# Exploring a minibinder for a bacterial DUF488 domain-containing protein

Target sequence: MKLFTIGFSGKSAEEFFNLLTRNNIQKVIDIRLNNKSQLAGFTNIKHFPYFLKLHGIKYEHNKLFFPTEELLKNYKNKKITWEEYENIFLNLLKERKIEDKININDFENAVLLCSEKTADKCHRRLSAEYLKKFFNIEIIHL

Starting binder, 77 residues: SAYEEVLALMQQNAEPLLKTMKPILDLIVKLVKEGMGLTKEQGLDLLKDAHDYYIDLPSEDGTKIYQYIEEKIKELQ

Folding the sequences together gives this model.
């Protein structure tokens, strides 16, 4: 199955929603710790589910994939490297046993959403790669 | 209002580039301290909202912006 990821930074609303519809995305799985900031623009929780609904797309905010606030703060304060962040986050998913708590069929035609422009330093990539260990997944970063 | 105008600038420049966001964060502090249309409460609201946004952005500039916001919050408290 295909598992998509997307970041909204640097994309217009038109570009963002065209990417979703072109790829037949039926659900956005928001994995951001914070979806309420006014700087999130069209992805702010006050508006985003409605904009998605206009495109026939469902919205879910899934805490199983959230980084902890402590993990984010430690990285931001340079107490840990990006590589240490990766290992801690992957261990967090393992400890949560997310592979046992999800139905992988619910991720068909879904996209993991976070803020970053690219996936290389983003927990959306780490989450997708973790799931690929347990399920037959092709990862597509949009 | 000054609040709405500063918020619009922040939204237009939310892509994590320190050189574009830093002057806007400096402006918030200036407008508060000089009584130029932002109350302390409004300035802190804008800064704390941005703080919650940039905590999730691990890029180098996202991190620098996050740290700069913490400095500006301390300046207003």
């Amino acid at each position: 199955m295909k598992l998509f990821t997307i970041g909204f930074s640097g994309k217009s609303a038109e570009e963002f929603f065209n990417l979703l519809t072109r790829n037949n995305i039926q659900k956005v799985i928001d994995i951001r710790l914070n979806n309420k900031s006014q700087l999130a623009g069209f992805t702010n929780i006050k508006h985003f589910p409605y904009f998605l609904k206009l495109h026939g797309i469902k919205y879910e905010h899934n805490k199983l994939f959230f980084p902890t606030e402590e993990l984010l703060k430690n990285y931001k304060n340079k107490k840990i490297t990006w590589e240490e962040y990766e290992n801690i986050f992957l261990n967090l998913l393992k400890e949560r046993k997310i592979e046992d708590k999800i139905n992988i069929n619910d991720f068909e035609n879904a996209v993991l959403l976070c803020s970053e422009k690219t996936a290389d330093k983003c927990h959306r990539r780490l989450s997708a790669e973790y799931l690929k260990k347990f399920f037959n997944i092709e990862i597509i970063h949009l | 209002s000054a609040y709405e105008e500063v918020l619009a600038l922040m939204q237009q420049n939310a892509e994590p580039l320190l050189k574009t966001m830093k002057p806007i964060l400096d402006l918030i502090v200036k407008l508060v301290k000089e009584g130029m249309g932002l109350t302390k409460e409004q300035g802190l609201d804008l800064l704390k909202d941005a703080h919650d946004y940039y905590i999730d952005l691990p890029s180098e500039d996202g991190t620098k912006i996050y740290q700069y916001i913490e400095e500006k919050i301390k300046e207003l408290q």

The site on this DUF488 protein combines loop residues, including Phe8, Ser9, Asn34, Ser37, Ser115 and Glu116, with helical ones, including Gln38, Leu39, Tyr75 and Lys76. The binder meets them with helices 1, 3 and 4 and adjoining loops. Every structure and outcome described here is computed rather than measured.

## Trial 1

Problem: Binder Asp49, in helix 3, hydrogen-bonds to target Ser37 and the backbone of Gln38. What happens with phenylalanine in place of Asp49?

Solution: Predicted binding is far weaker, and the starting design remains the running best. No reliable complex emerges, perhaps because a bulky ring cannot replace the carboxylate's polar interactions.

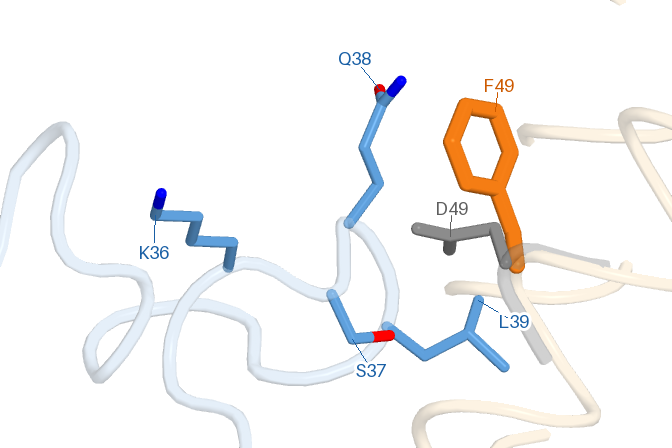
Phenylalanine (orange) in place of Asp49 (gray), with target Lys36, Ser37, Gln38 and Leu39 in blue. Here and below, any dashes link polar atoms that lie close in one sampled model; the text follows the consensus of the predictions, so the two can differ.

## Trial 2

Problem: Binder Leu7 rests on target Gln38, Tyr53 on Phe8 and Leu39, and Pro58 on Tyr75 and Trp82, while Gln67 hydrogen-bonds to the target's Lys76 backbone. What follows from phenylalanine in place of Leu7, arginine in place of both Tyr53 and Gln67, and alanine in place of Pro58?

Solution: The predicted effect is negative, so none is kept. Binder Arg53 gains hydrogen bonds to target Ser9 and the Leu39 backbone, but Arg67 loses glutamine's bond and approaches target Lys78. Charge repulsion may contribute, though no substitution is isolated.

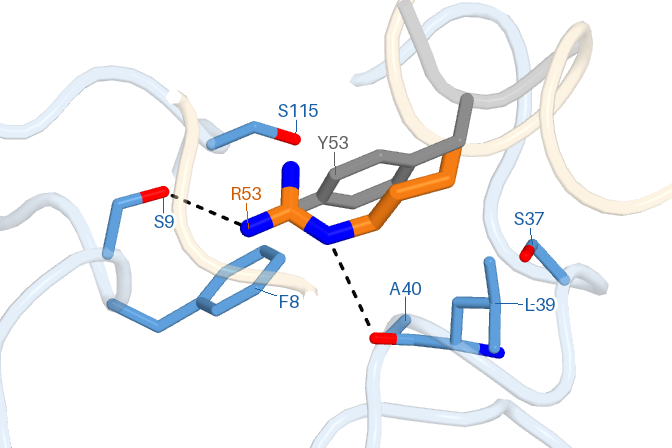
Arginine in place of Tyr53, with target Phe8, Ser9, Leu39 and Ala40.

## Trial 3

Problem: Binder Leu7 and Met10 lie against target Gln38 and Leu39, Pro16 grazes Ser9, and Leu57 contacts Ser115 and Glu116. How does the design fare with glutamate in place of Leu7, leucine in place of Met10, valine in place of Pro16 and methionine in place of Leu57?

Solution: It scores far below the running best. Without a dependable model of the complex, the cause stays open.

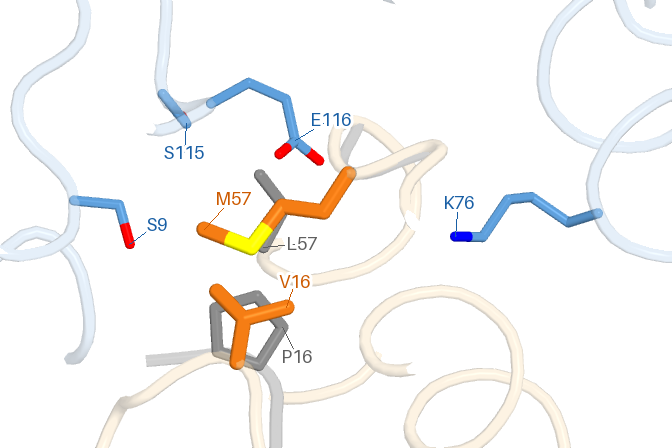
Methionine in place of Leu57 and valine in place of Pro16, with target Ser9, Lys76, Ser115 and Glu116.

## Trial 4

Problem: In the loop after helix 3, binder Leu57 rests on target Ser115 and Glu116, and its backbone hydrogen-bonds to Lys76. What does phenylalanine in place of Leu57 do?

Solution: It is expected to enhance affinity and joins the running best. Phe57 keeps those contacts and also reaches target Ser9, suggesting that the larger ring bridges these loops more fully. Binder Gly62 gains a backbone hydrogen bond to target Lys76, while binder Asp49 and Asp52 give up bonds to Ser37 and Asn34.

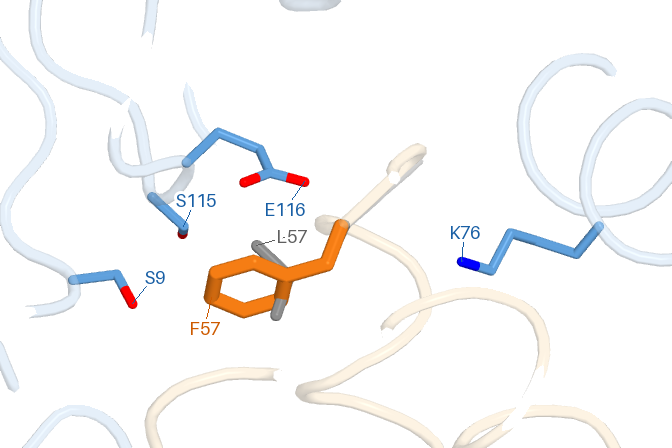
Phenylalanine in place of Leu57, with target Ser9, Lys76, Ser115 and Glu116.

## Trial 5

Problem: Binder Met10 contacts target Leu39, Asp52 and Asp56 skim Asn34, and Phe57 spans Ser9 and Ser115. What about isoleucine in place of Met10, with leucine in place of Asp52, Asp56 and Phe57?

Solution: The set is expected to reduce affinity greatly and yields no credible complex. Undoing the phenylalanine substitution probably costs something, and removing the aspartates may add to it.

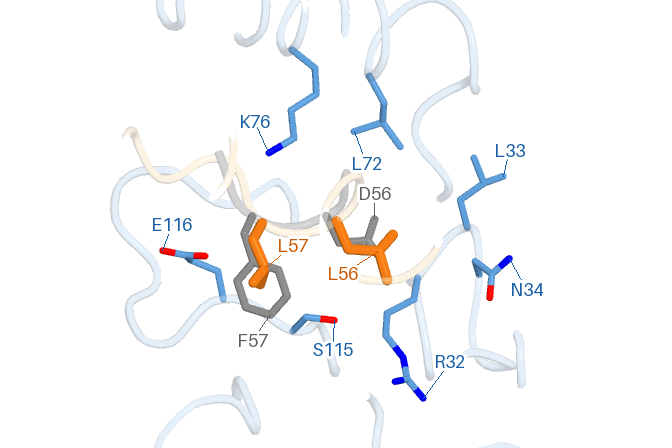
Leucine in place of Phe57 and Asp56, with target Arg32, Asn34, Lys76 and Glu116.

## Trial 6

Problem: Binder Glu71, in helix 4, has no lasting contact with the target. Does lysine in place of Glu71 matter?

Solution: Predicted binding is about the same, and Glu71 stays. Lysine also makes no steady contact, which may explain why reversing the charge is tolerated. Binder Gly62 loses its bond to target Lys76 at no evident cost.

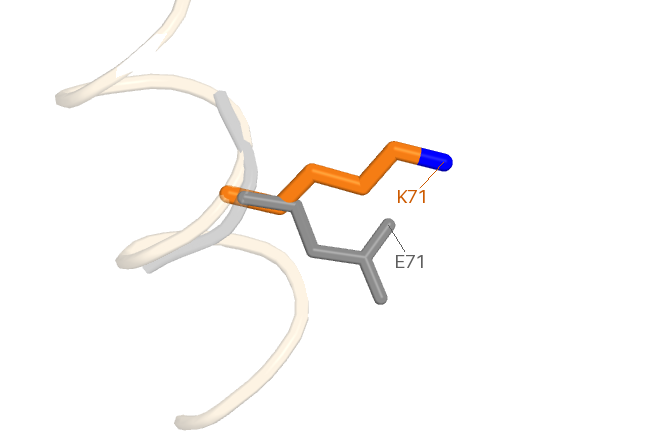
Lysine in place of Glu71, with no target residue close enough to draw.

## Trial 7

Problem: Binder Leu7 touches target Gln38, Phe57 covers Ser115, and the backbones of binder Ser59 and Gly62 hydrogen-bond to target Glu116 and Lys76. What comes of lysine in place of Leu7, asparagine in place of Phe57, tyrosine in place of Ser59 and threonine in place of Gly62?

Solution: The predicted effect is strongly negative, and the binder cannot be placed reliably. Losing the ring at position 57 is one plausible contributor.

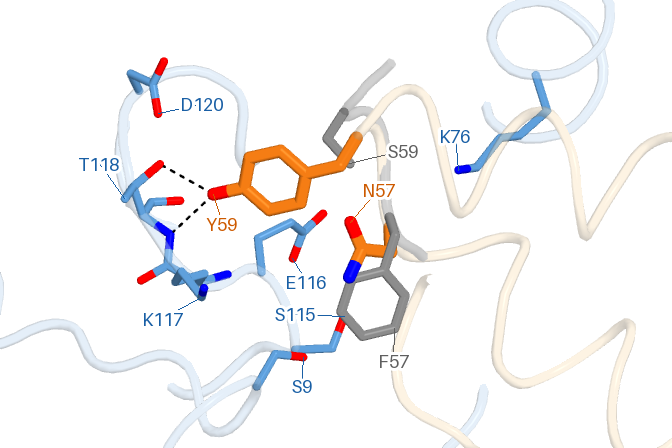
Asparagine in place of Phe57 and tyrosine in place of Ser59, with target Ser9, Lys76, Glu116 and Lys117.

## Trial 8

Problem: Binder Glu15 brushes target Lys117, Asp49 bonds to Ser37, Ile55 meets Leu72, and Tyr66 lies along Lys76. What is the effect of serine in place of Glu15, lysine in place of Asp49, phenylalanine in place of Ile55 and valine in place of Tyr66?

Solution: The design scores far below the running best, with no trustworthy binding geometry. Charge reversal at position 49 is a suspect, although the other substitutions could share responsibility.

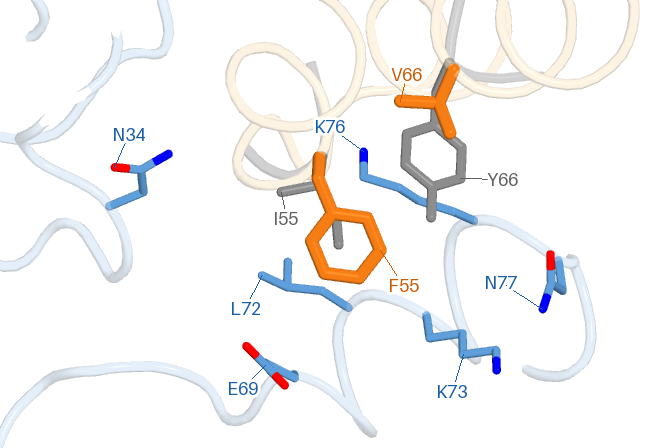
Phenylalanine in place of Ile55 and valine in place of Tyr66, with target Leu72, Lys73 and Lys76.

## Trial 9

Problem: Binder Glu15 lies near target Lys117, Asp49 bonds to Ser37, Phe57 covers Ser115, and Gln67 bonds to Lys76. What happens with alanine in place of Glu15, proline in place of Asp49, serine in place of Phe57 and tyrosine in place of Gln67?

Solution: Predicted binding is much weaker, and the contacts are unresolved. Proline may distort helix 3, and serine is probably too small to substitute for the ring.

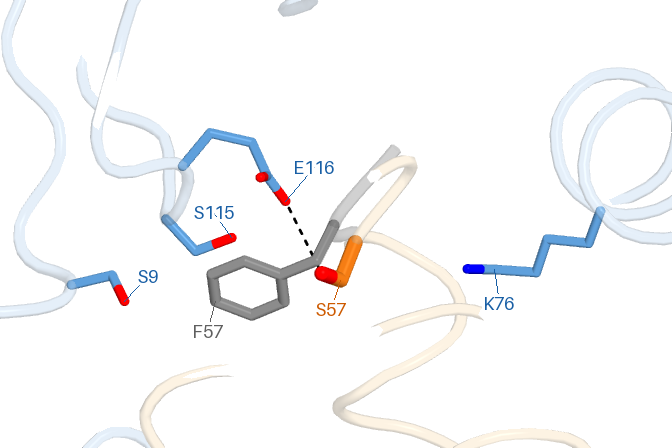
Serine in place of Phe57, with target Ser9, Lys76, Ser115 and Glu116.

## Trial 10

Problem: Binder Ala50, in helix 3, only grazes target Leu39. What does glutamate in place of Ala50 do?

Solution: It is expected to reduce affinity sharply, and no convincing complex forms. A longer, charged side chain probably fits poorly beside hydrophobic Leu39, so a light contact need not mean spare room.

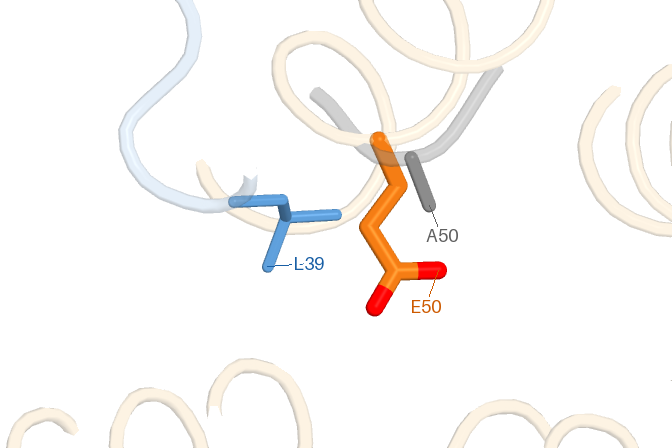
Glutamate in place of Ala50, with target Leu39.

## Trial 11

Problem: Binder loop residue Pro58 nestles against target Tyr75, Trp82, Glu116 and Lys121, with a backbone hydrogen bond to Tyr75. How does asparagine in place of Pro58 fare?

Solution: Predicted binding is stronger, and Asn58 is carried forward with Phe57. It retains most of the packing and adds hydrogen bonds to target Lys76, to the Lys121 backbone and, through its own backbone, to Glu116. These may outweigh a reshuffling around Lys76, which loses bonds with binder Tyr54, Gly62 and Thr63 and gains one with Ile55.

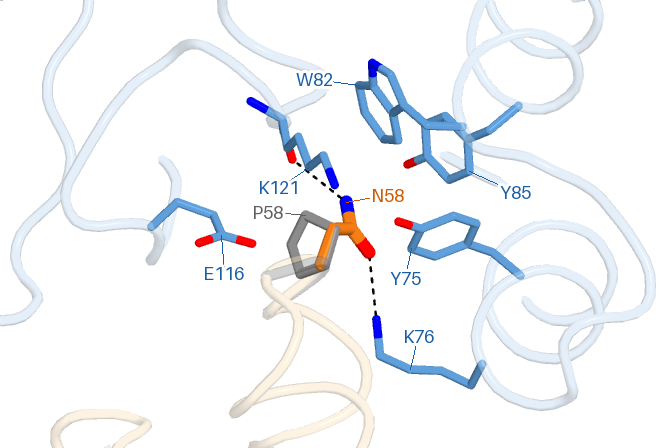
Asparagine in place of Pro58, with target Tyr75, Lys76, Trp82, Glu116 and Lys121.

## Trial 12

Problem: Binder Tyr53, in helix 3, covers target Phe8, Ser37, Leu39 and Ala40. What follows from proline in place of Tyr53?

Solution: The predicted effect is strongly negative, leaving the binder's placement uncertain. Proline removes the ring from a largely nonpolar patch and probably disturbs the helix too.

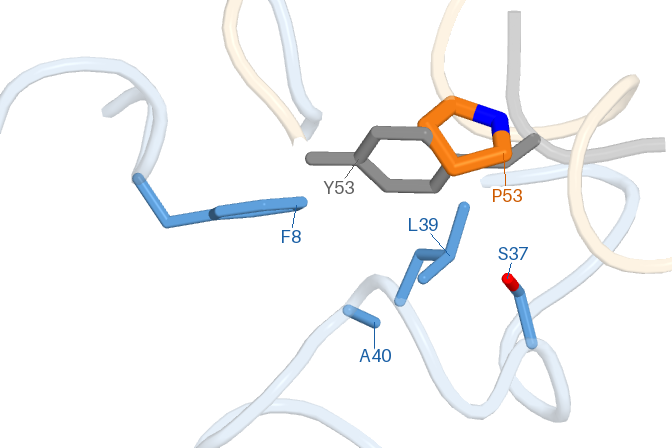
Proline in place of Tyr53, with target Phe8, Ser37, Leu39 and Ala40.

## Trial 13

Problem: Binder Glu15 now forms a salt bridge with target Lys117, while Pro16 skims Ser9, Asp56 skims Arg32 and Ser59 skims Glu116. What about proline in place of Glu15, isoleucine in place of Pro16, serine in place of Asp56 and alanine in place of Ser59?

Solution: This scores far below the running best. The salt bridge disappears, Ser56 no longer reaches target Arg32, and target Lys76 trades bonds with binder Ile55 and Asn58 for one with Thr63. Removing acids near basic target residues may matter, but their contributions cannot be separated.

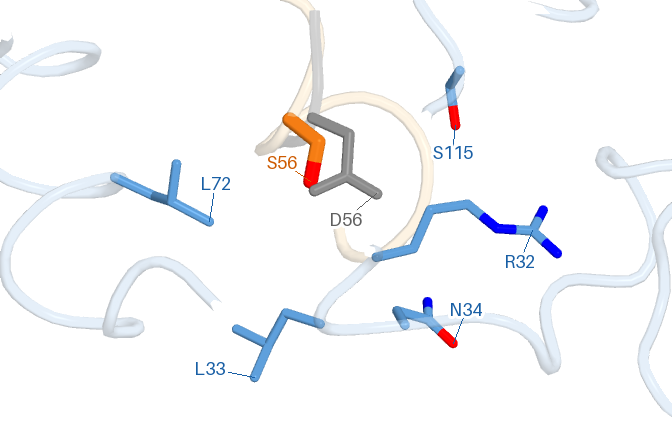
Serine in place of Asp56, with target Arg32, Asn34, Leu72 and Ser115.

## Trial 14

Problem: Binder loop residue Leu18 makes no sustained target contact. What does phenylalanine in place of Leu18 change?

Solution: The predicted effect is roughly neutral, and Leu18 stays. The ring finds no steady partner on the target either, which probably explains the result.

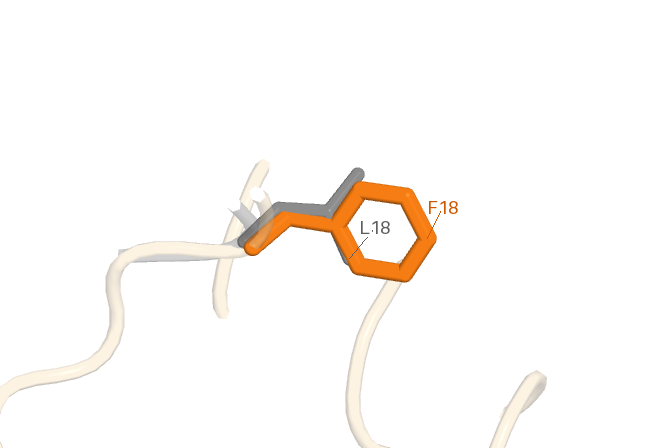
Phenylalanine in place of Leu18, with no target residue near enough to show.

## Trial 15

Problem: Binder Leu17 and Thr20, in a loop, and Gln42, in helix 3, lack steady target contacts, while Ser59 brushes target Glu116. What comes of asparagine in place of Leu17, proline in place of Thr20, glutamate in place of Gln42 and aspartate in place of Ser59?

Solution: The design scores above the running best and replaces it. The new residues add no contacts themselves. Binder Glu15 settles against target Gly10, and target Lys76 exchanges bonds with binder Ile55 and Asn58 for one with Thr63. That exchange also occurs in trial 13, so the contacts do not readily explain the gain.

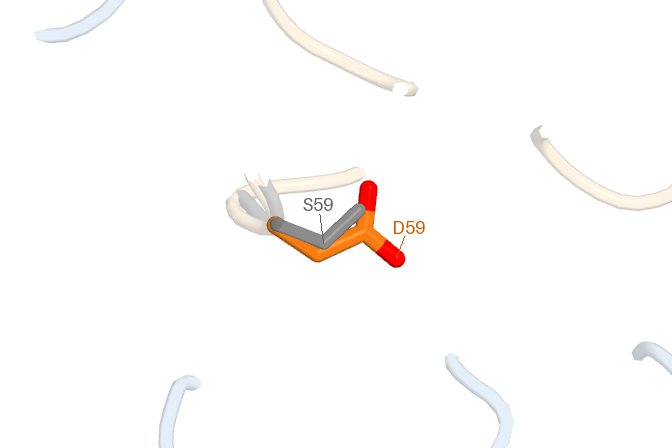
Aspartate in place of Ser59, with no target residue within drawing range.

## Trial 16

Problem: Binder Asp49 still hydrogen-bonds to target Ser37 and the Gln38 backbone. What happens with asparagine in place of Asp49?

Solution: Predicted binding is far weaker. Asparagine keeps those bonds, although binder Tyr3 loses its own to target Gln38. Since the shape hardly changes, the negative charge probably matters, perhaps because target Lys36 is nearby. This fits every other replacement tried here.

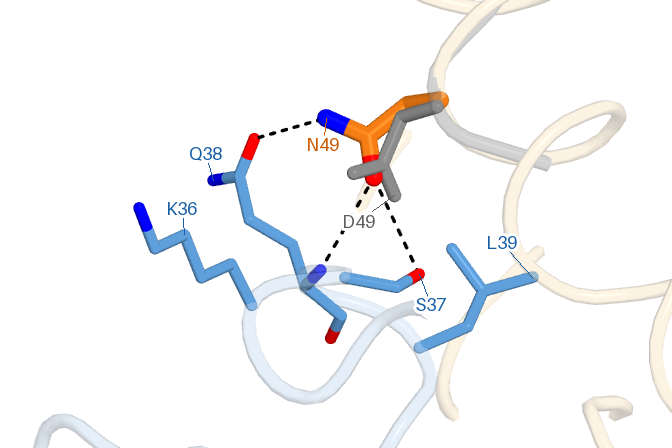
Asparagine in place of Asp49, with target Lys36, Ser37, Gln38 and Leu39.

## Trial 17

Problem: Binder Tyr53 lies across target Phe8, Ser37, Leu39 and Ala40. How does isoleucine in place of Tyr53 fare?

Solution: It is expected to reduce affinity greatly. Isoleucine touches the same residues, so the contact partners alone do not explain the loss. Together with the proline and arginine variants, it suggests that a broad aromatic face suits this patch.

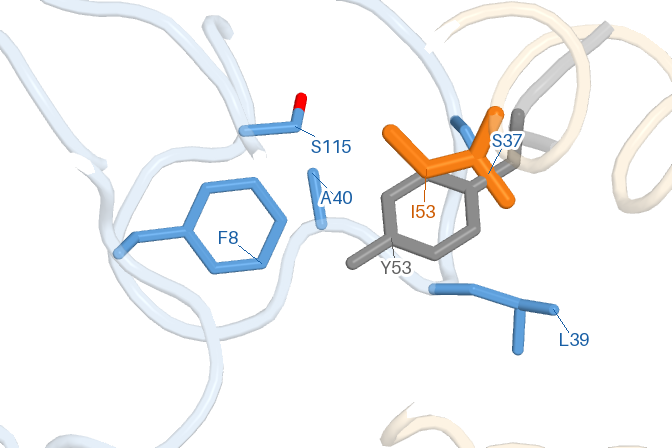
Isoleucine in place of Tyr53, with target Phe8, Ser37, Leu39 and Ala40.

## What the target wants

The overall best comes from trial 15 and scores far above the start. It carries Asn17, Pro20, Glu42, Phe57, Asn58 and Asp59.

Final binder: SAYEEVLALMQQNAEPNLKPMKPILDLIVKLVKEGMGLTKEEGLDLLKDAHDYYIDFNDEDGTKIYQYIEEKIKELQ

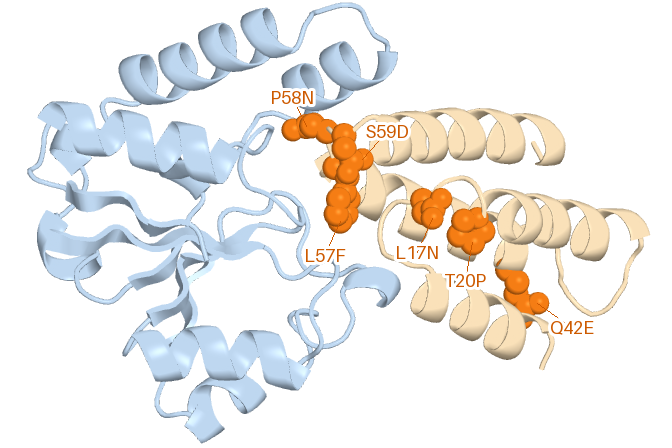
The final complex, with the target pale blue, the binder pale orange and substituted side chains as orange spheres.

In binder helix 3, the predictions favor aspartate at 49 against target Ser37 and Gln38, small alanine at 50, and tyrosine at 53 over target Phe8 and Leu39. In the following loop, they favor an aromatic ring at 57 reaching target Ser9 and Ser115, and hydrogen-bonding asparagine at 58 beside target Tyr75 and Lys121.

The modelled interface also draws on binder helix 1 at target Gln38, binder Glu15 at target Lys117, and helix 4 at target Lys76, though no trial isolates these contacts. The predictions argue against removing the charge at binder position 49, placing glutamate at 50, giving up either aromatic ring or putting proline in helix 3.